Engineer: The target is the Tol-pal system-associated acyl-CoA thioesterase from Acetobacteraceae.

Target sequence: MKHSYELRVYYQDTDAGGIVYHANYLAFAERARTEALRERGTPHAQMVAEYGVMFVVRRVNLHYQRPARLEDVIRVETVFHEVGGASVTLLQHFWRDSDALAVLELGLGCIRVSDGRAARIPADWARKLRA

Starting minibinder: HEEEEESEEEELELMKKFIAAVKKFAKENGAELVDIKGEPGYLYAEFKLPTKLLLAMLEELSKVQPKDFPFTVDFELPDN

Predicted complex (target, then binder):
Amino acid sequence: MKHSYELRVYYQDTDAGGIVYHANYLAFAERARTEALRERGTPHAQMVAEYGVMFVVRRVNLHYQRPARLEDVIRVETVFHEVGGASVTLLQHFWRDSDALAVLELGLGCIRVSDGRAARIPADWARKLRA
Amino acid sequence: HEEEEESEEEELELMKKFIAAVKKFAKENGAELVDIKGEPGYLYAEFKLPTKLLLAMLEELSKVQPKDFPFTVDFELPDN
Repeated sequence: MKHSYELRVYYQDTDAGGIVYHANYLAFAERARTEALRERGTPHAQMVAEYGVMFVVRRVNLHYQRPARLEDVIRVETVFHEVGGASVTLLQHFWRDSDALAVLELGLGCIRVSDGRAARIPADWARKLRA
Repeated sequence: HEEEEESEEEELELMKKFIAAVKKFAKENGAELVDIKGEPGYLYAEFKLPTKLLLAMLEELSKVQPKDFPFTVDFELPDN
């Protein structure tokens, strides 16, 4: 299942030349995947509150293809590619209309909040992420 | 020929700035930089960095804005 999230580039997102700061793509992606998790019935905040475990970033591969500029509308498409026992791999594609702007491959681990040690994804969450 | 050399020089200079920014961040925040390497259009870094510092690292990296595309950034945080 593919999840879609849209945003408009504002002045604060860009450098002096009107180009989106490369690091802002990670912020855009984080918002997009938070909404994707909500749409799957697996809100991250609920997982933390109910089970005391959370996702953490273990790998970021961000491939920038074209610049995004002030006033662009960016569509972020999120796919949960692989869901392991304690890990998730996501793919997030950034589009302006039909133009590919960037591709993010994100590796998440799951940890227990109380001690930071690796923990399994709750079974209900894992099932919904795999669906 | 000369345009290719100038473009390669610009990419190498950008890569040096990325590497310097990552090293500076790691030193200033006590993060352990396990590996770092780069080539034109590609930066890889592996470090032990608490998740709470990831945003601060990204802020530092934003000070080095890529001008040529495509460009890839590849980070691993094995202890997260």

Analyst: All structures and all effects of sequence changes here come from computational prediction, not measurement.

Engineer: The first trial makes four binder edits: Leu58 to Tyr, Phe71 to Ile, Asp74 to Val and Asn80 to Asp. What happens?

Analyst: Predicted affinity decreases sharply, so the starting design remains the parent. There, binder Leu58 in helix 2 rests against target Leu26, while binder Phe71, Asp74 and Asn80 bond to target Tyr64, Arg59 and Val57 respectively. Valine cannot keep the salt bridge to Arg59, but the variant has no reliable placement, leaving the cause open.

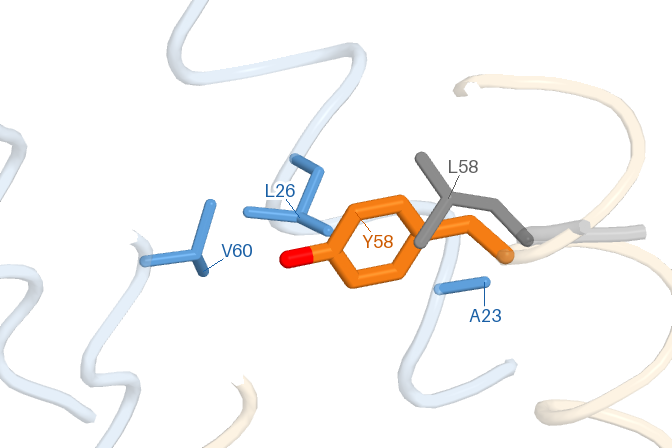
Leu58 to Tyr near target Ala23, Leu26 and Val60, with the variant laid onto the parent's pose, the old side chain gray, the new one orange and target residues blue. The close-ups each come from a single predicted structure, whose polar contacts are dashed; the text goes by what most predictions agree on, which may be fewer bonds.

Engineer: What about Tyr44 to Phe, Gln65 to His, Lys67 to Tyr and Asp74 to Asn?

Analyst: The modelled interface improves greatly, and this becomes the parent. In the binder's loop, Lys67 has no steady partner, whereas Tyr67 lies against target Ile19, His22 and Tyr64 through Pro67. Binder His65 gives up glutamine's wider hydrogen bonding to concentrate on target His22. Binder Asn74 loses the salt bridge but still bonds to target Asn61, and binder Phe44 stays outside the interface. The added packing may help, though no edit is isolated.

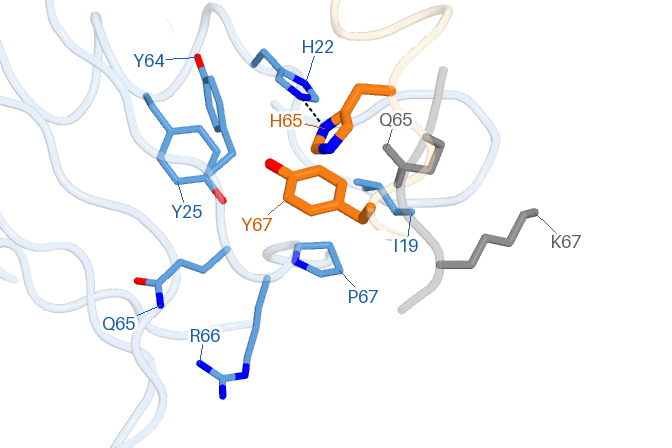
Lys67 to Tyr and Gln65 to His near target Ile19, His22 and Tyr64 through Pro67, with the old binder laid onto the new pose.

Engineer: And Pro70 to Trp, Leu77 to Tyr and Asn80 to Glu?

Analyst: A large predicted loss. Binder Trp70 reaches target His63, but in the binder's tail, Tyr77 lacks leucine's backbone pairing with target Arg58, and Glu80 lets go of target Val56 and Val57. The binder also shifts, perhaps because its tail is less well anchored.

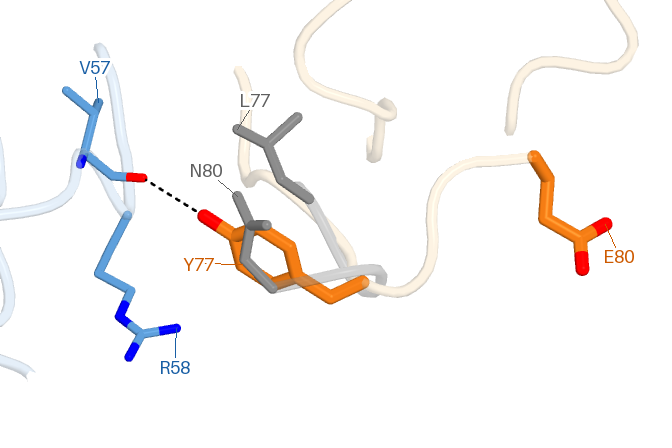
Leu77 to Tyr and Asn80 to Glu near target Val57 and Arg58, with the old binder laid onto the new pose.

Engineer: How does Glu76 to Leu, in strand 3, fare alone?

Analyst: It is predicted to weaken binding. Both side chains lie against target Arg59, but only glutamate complements its positive charge, which probably explains the preference.

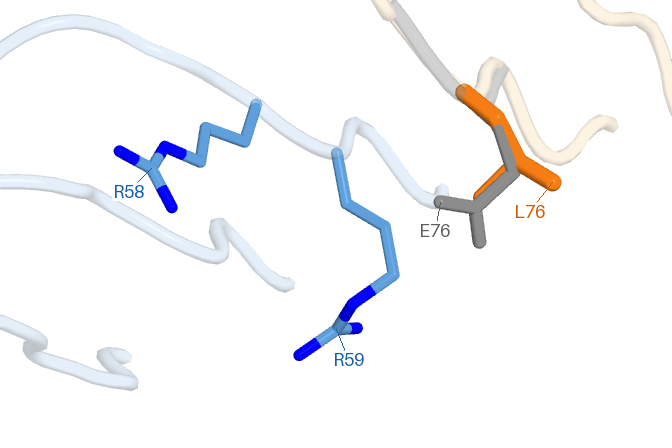
Glu76 to Leu beside target Arg58 and Arg59.

Engineer: What comes of Pro70 to Asn, Phe71 to Ile, Leu77 to Glu and Asn80 to Tyr?

Analyst: The modelled interface deteriorates badly. The backbone at binder position 71 now pairs with target Leu62 instead of Tyr64, suggesting that strand 3 slips along the target's strand. Binder Glu77 forms a salt bridge with target Arg58 but loses the backbone pairing there, and binder Tyr80 finds no lasting partner.

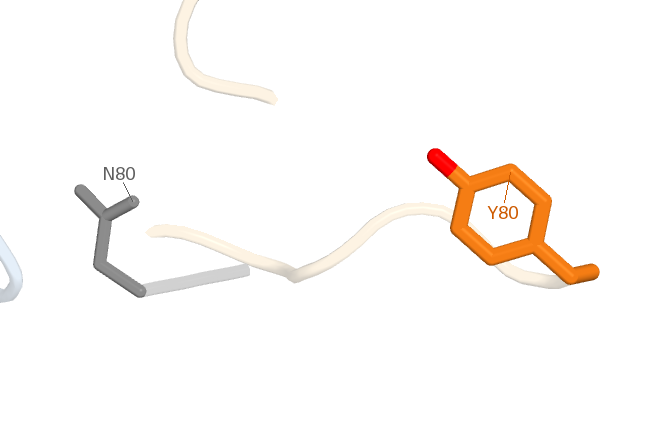
Asn80 to Tyr, with the old binder laid onto the new pose and no target residue near enough to draw.

Engineer: What does Phe71 to Leu do?

Analyst: Predicted affinity increases, and the edit is carried forward. Binder Leu71 keeps the backbone hydrogen bond with target Tyr64 and now packs against that residue too, while binder Val73 gains packing against target Leu62. The smaller hydrophobic side chain may let the strands fit more snugly.

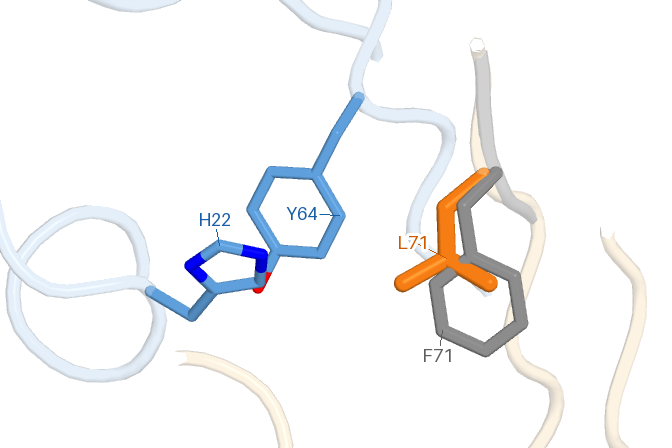
Phe71 to Leu near target His22 and Tyr64.

Engineer: And Glu28 to Asp, in helix 1?

Analyst: Predicted binding is essentially unchanged, so the parent stays. Neither side chain engages the target consistently, and the edit preserves the charge.

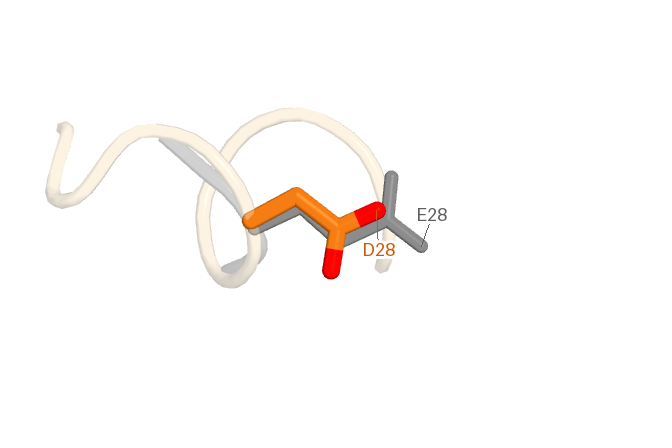
Glu28 to Asp, with no target residue close enough to show.

Engineer: How about Leu55 to Tyr, in helix 2?

Analyst: Predicted affinity holds level, and the parent is kept. Leucine only grazes target Ala23 and Leu26. The larger tyrosine settles against Leu26, but that contact brings no clear benefit alone.

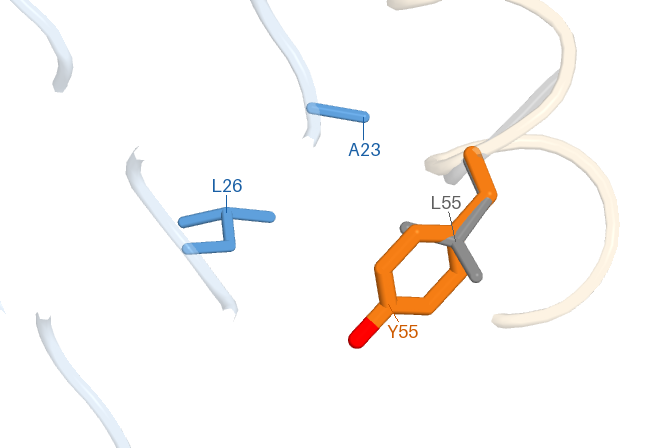
Leu55 to Tyr beside target Ala23 and Leu26.

Engineer: What happens with Phe75 to Glu, Glu76 to Ser and Asn80 to Leu?

Analyst: They bring a heavy predicted loss, and the variant cannot be placed with confidence. In the parent, these positions lie against target Val60, Arg59 and Val56 respectively. Putting a charge beside the hydrophobic valine at target position 60 could be costly, as could removing the acid beside Arg59, but the effects cannot be separated.

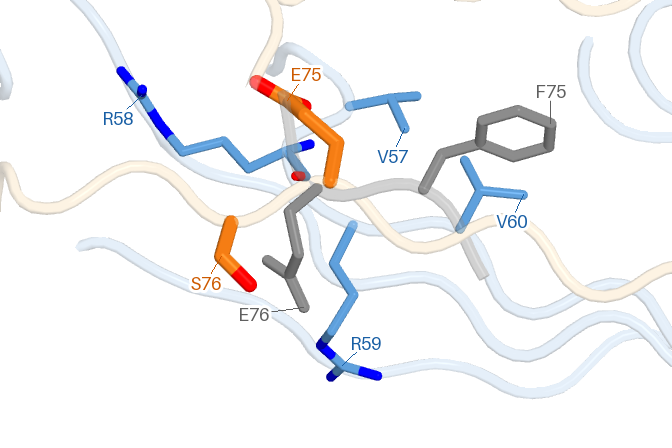
Phe75 to Glu and Glu76 to Ser along target Val57 through Val60.

Engineer: What about Glu59 to Asn?

Analyst: There is no appreciable predicted change, and the edit is not kept. This helix 2 position goes from having no regular partner to brushing target Tyr21 and Ala23, so it appears peripheral.

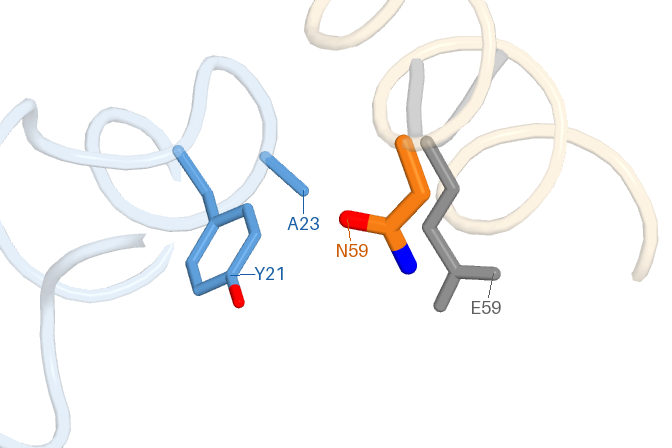
Glu59 to Asn near target Tyr21 and Ala23.

Engineer: And next door, Leu58 to Val?

Analyst: Predicted affinity decreases. Leucine bridges target Ala23 and Leu26 on the helix and Leu62 on the strand. Valine contacts target His22, Ala23 and Leu26 but misses Leu62, so it is probably too short to span both surfaces.

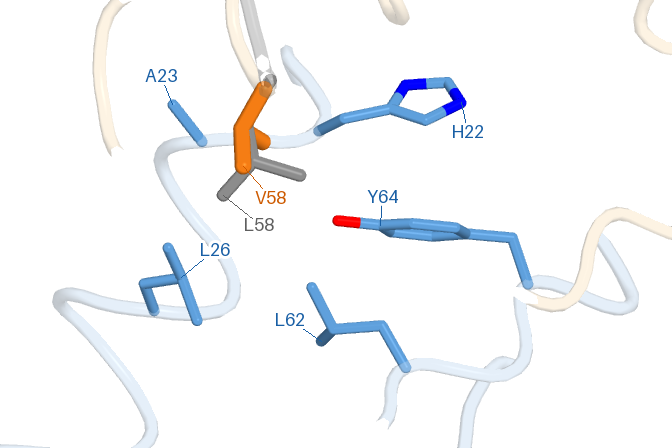
Leu58 to Val among target His22, Ala23, Leu26, Leu62 and Tyr64.

Engineer: How do Leu55 to Val, Asn74 to Arg, Phe75 to Gln and Leu77 to Met fare?

Analyst: Together they are predicted to weaken binding greatly. Binder Gln75 and Met77 keep their backbone pairing, but the packing those positions provide against target Val60 and Val57 is gone. Binder Arg74 loses the hydrogen bond to target Asn61, while binder Val55 remains marginal. Backbone pairing seems insufficient without suitable side chains.

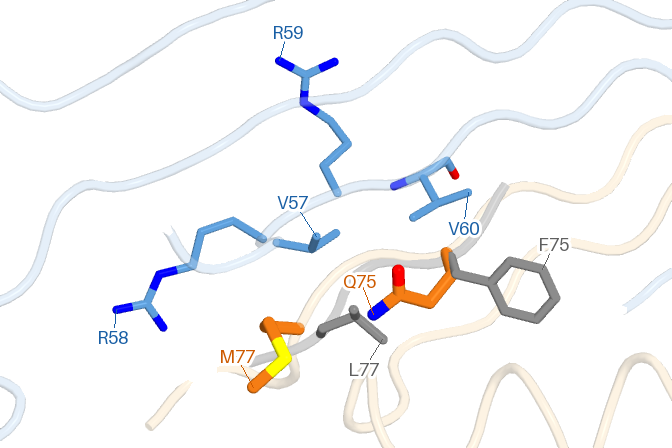
Phe75 to Gln and Leu77 to Met along target Val57 through Val60.

Engineer: What does Tyr67 to Arg do in the loop?

Analyst: The modelled interface is about as good as before, and the parent keeps tyrosine. In this parent, its only steady partner is target Ile19. Arginine preserves that contact and adds target His22, suggesting that an aromatic ring is not required here.

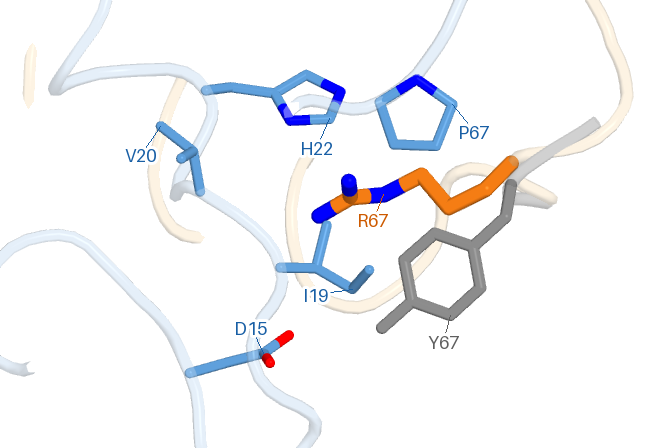
Tyr67 to Arg near target Asp15, Ile19, Val20, His22 and Pro67.

Engineer: And Glu5 to Asp, Leu55 to Tyr and Pro70 to Glu?

Analyst: A predicted gain, and all three enter the parent. Where proline only skims the target's strand, binder Glu70 hydrogen bonds to target His63 and rests against His63 and Gln65, although binder Thr72 loses its own bond to that histidine. Binder Tyr55 covers target Ala23 and Leu26, and binder Asp5 has no steady partner. Since Leu55 to Tyr alone is neutral, Pro70 to Glu is a plausible contributor, but the gain belongs to the combination.

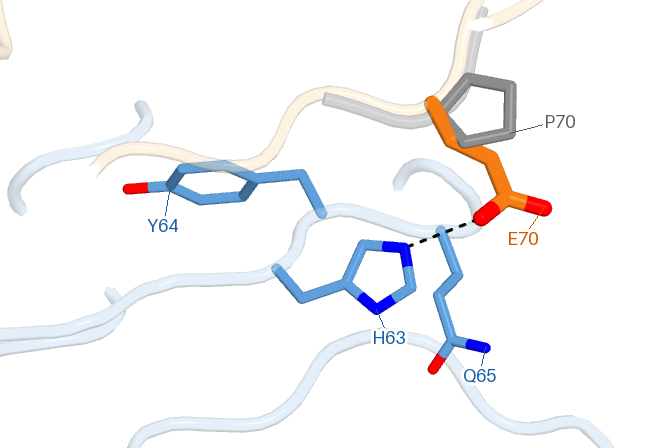
Pro70 to Glu beside target His63, Tyr64 and Gln65.

Engineer: What about Leu61 to Thr, Leu71 to Met and Leu77 to Tyr?

Analyst: Predicted affinity decreases steeply, with no dependable pose to interpret. The parent's Leu61 hardly meets target His22, but its Leu71 and Leu77 hold opposite ends of the paired strand, at target Tyr64 and Arg58. Disturbing those anchors may be responsible.

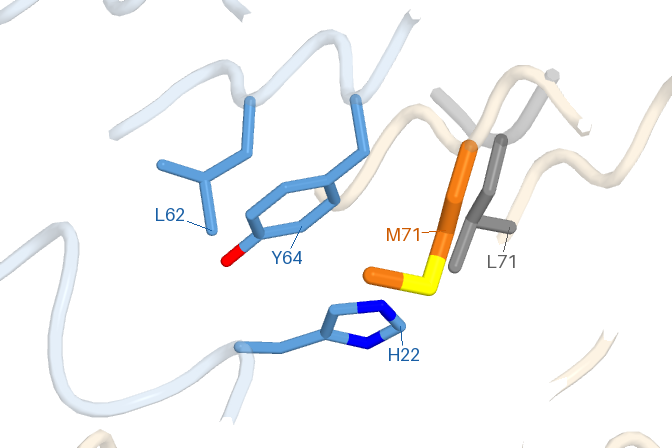
Leu71 to Met near target His22, Leu62 and Tyr64.

Engineer: What follows from His1 to Asn, Lys17 to Glu and Glu28 to Asp?

Analyst: The modelled interface deteriorates severely. None of these positions has a steady target partner before or after, so their contacts do not explain it. Elsewhere, binder His65 and Glu70 lose their hydrogen bonds to target His22 and His63, which suggests an indirect effect.

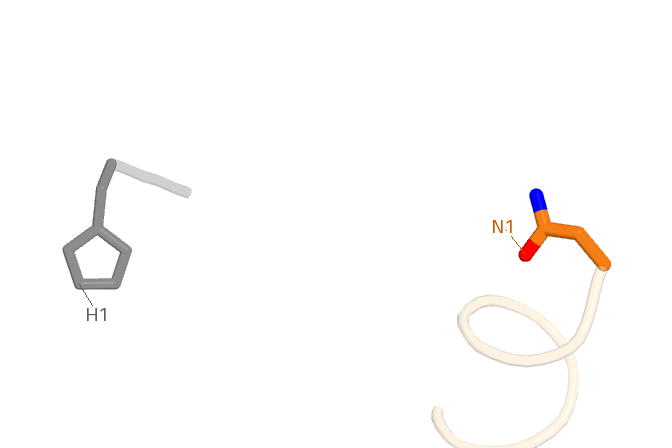
His1 to Asn, with the old binder laid onto the new pose and no target residue within drawing range.

Engineer: How about Leu71 to Gly, Thr72 to Val, Val73 to Phe and Glu76 to Lys, all in strand 3?

Analyst: This set is predicted to weaken binding. Backbone pairing survives, and binder Val72 and Phe73 reach target His63 and His22 respectively. However, glycine has no side chain to lay against target Tyr64, and lysine brings a like charge toward target Arg59, which it scarcely contacts. Either may outweigh the new packing.

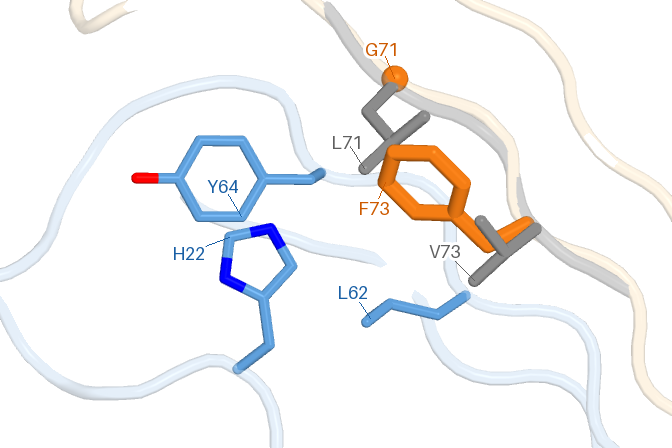
Val73 to Phe and Leu71 to Gly near target His22, Leu62 and Tyr64.

Engineer: And Glu13 to Lys, Ala31 to Val and Glu59 to Asn?

Analyst: The predicted loss is large. Binder positions 13 and 31 have no stable target contacts either way, and Glu59 to Asn, neutral alone in an earlier parent, again just brushes target Tyr21 and Ala23. Binder Asn74 loses its bond to target Asn61, but the contacts offer little explanation for so large an effect.

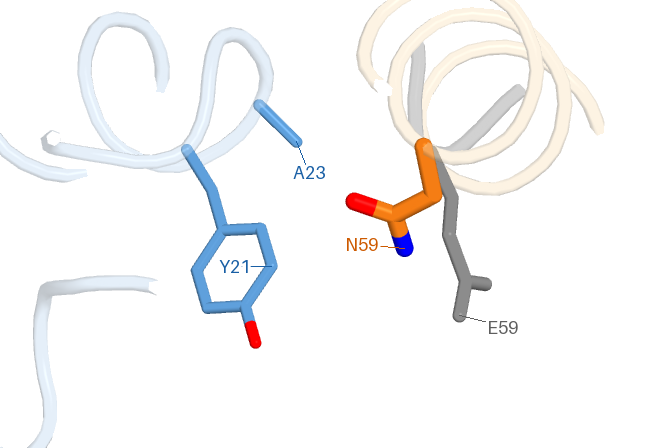
Glu59 to Asn beside target Tyr21 and Ala23.

Engineer: Which design comes out best overall?

Analyst: The current parent, with a confidently modelled interface and a large predicted gain over the start. It carries Glu5 to Asp, Tyr44 to Phe, Leu55 to Tyr, Gln65 to His, Lys67 to Tyr, Pro70 to Glu, Phe71 to Leu and Asp74 to Asn.

Final sequence: HEEEDESEEEELELMKKFIAAVKKFAKENGAELVDIKGEPGYLFAEFKLPTKLLYAMLEELSKVHPYDFELTVNFELPDN

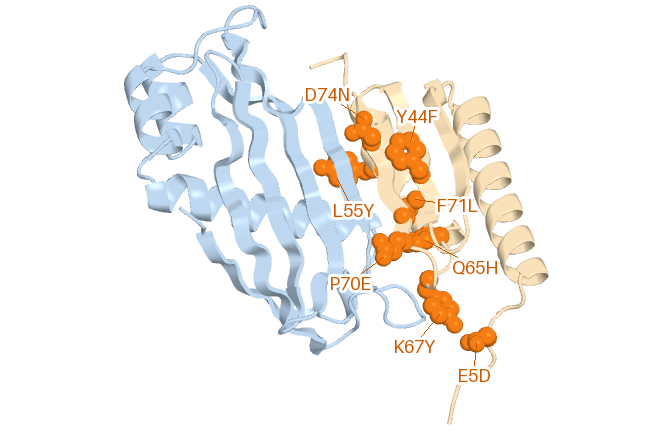
The whole final complex, with the target pale blue, the binder pale orange and side chains that differ from the start as orange spheres.

Engineer: So what does this target want from a binder?

Analyst: The predictions favor an extended strand whose backbone pairs with target Tyr64, Leu62, Val60 and Arg58, through hydrophobic binder residues Leu71, Val73, Phe75 and Leu77. At position 71, leucine does better than phenylalanine. Alongside these, polar side chains suit the target: binder Glu70 at target His63, Asn74 at target Asn61 and acidic Glu76 at target Arg59. Binder Asn80 fastens the tail to target Val56 through Arg58.

They also favor a helix covering target Ala23 and Leu26 with binder Leu54, Tyr55 and Leu58, the last long enough to reach target Leu62. Nearby, binder Ser62 and His65 hydrogen bond to target His22.

The clearest things to avoid are shortening binder Leu58 to valine and replacing Glu76 with leucine, each a predicted loss alone. Polar residues at binder position 75 and replacements of Leu77 or Asn80 also look risky, though they appear only in combined edits. Even edits away from the interface can bring large predicted losses.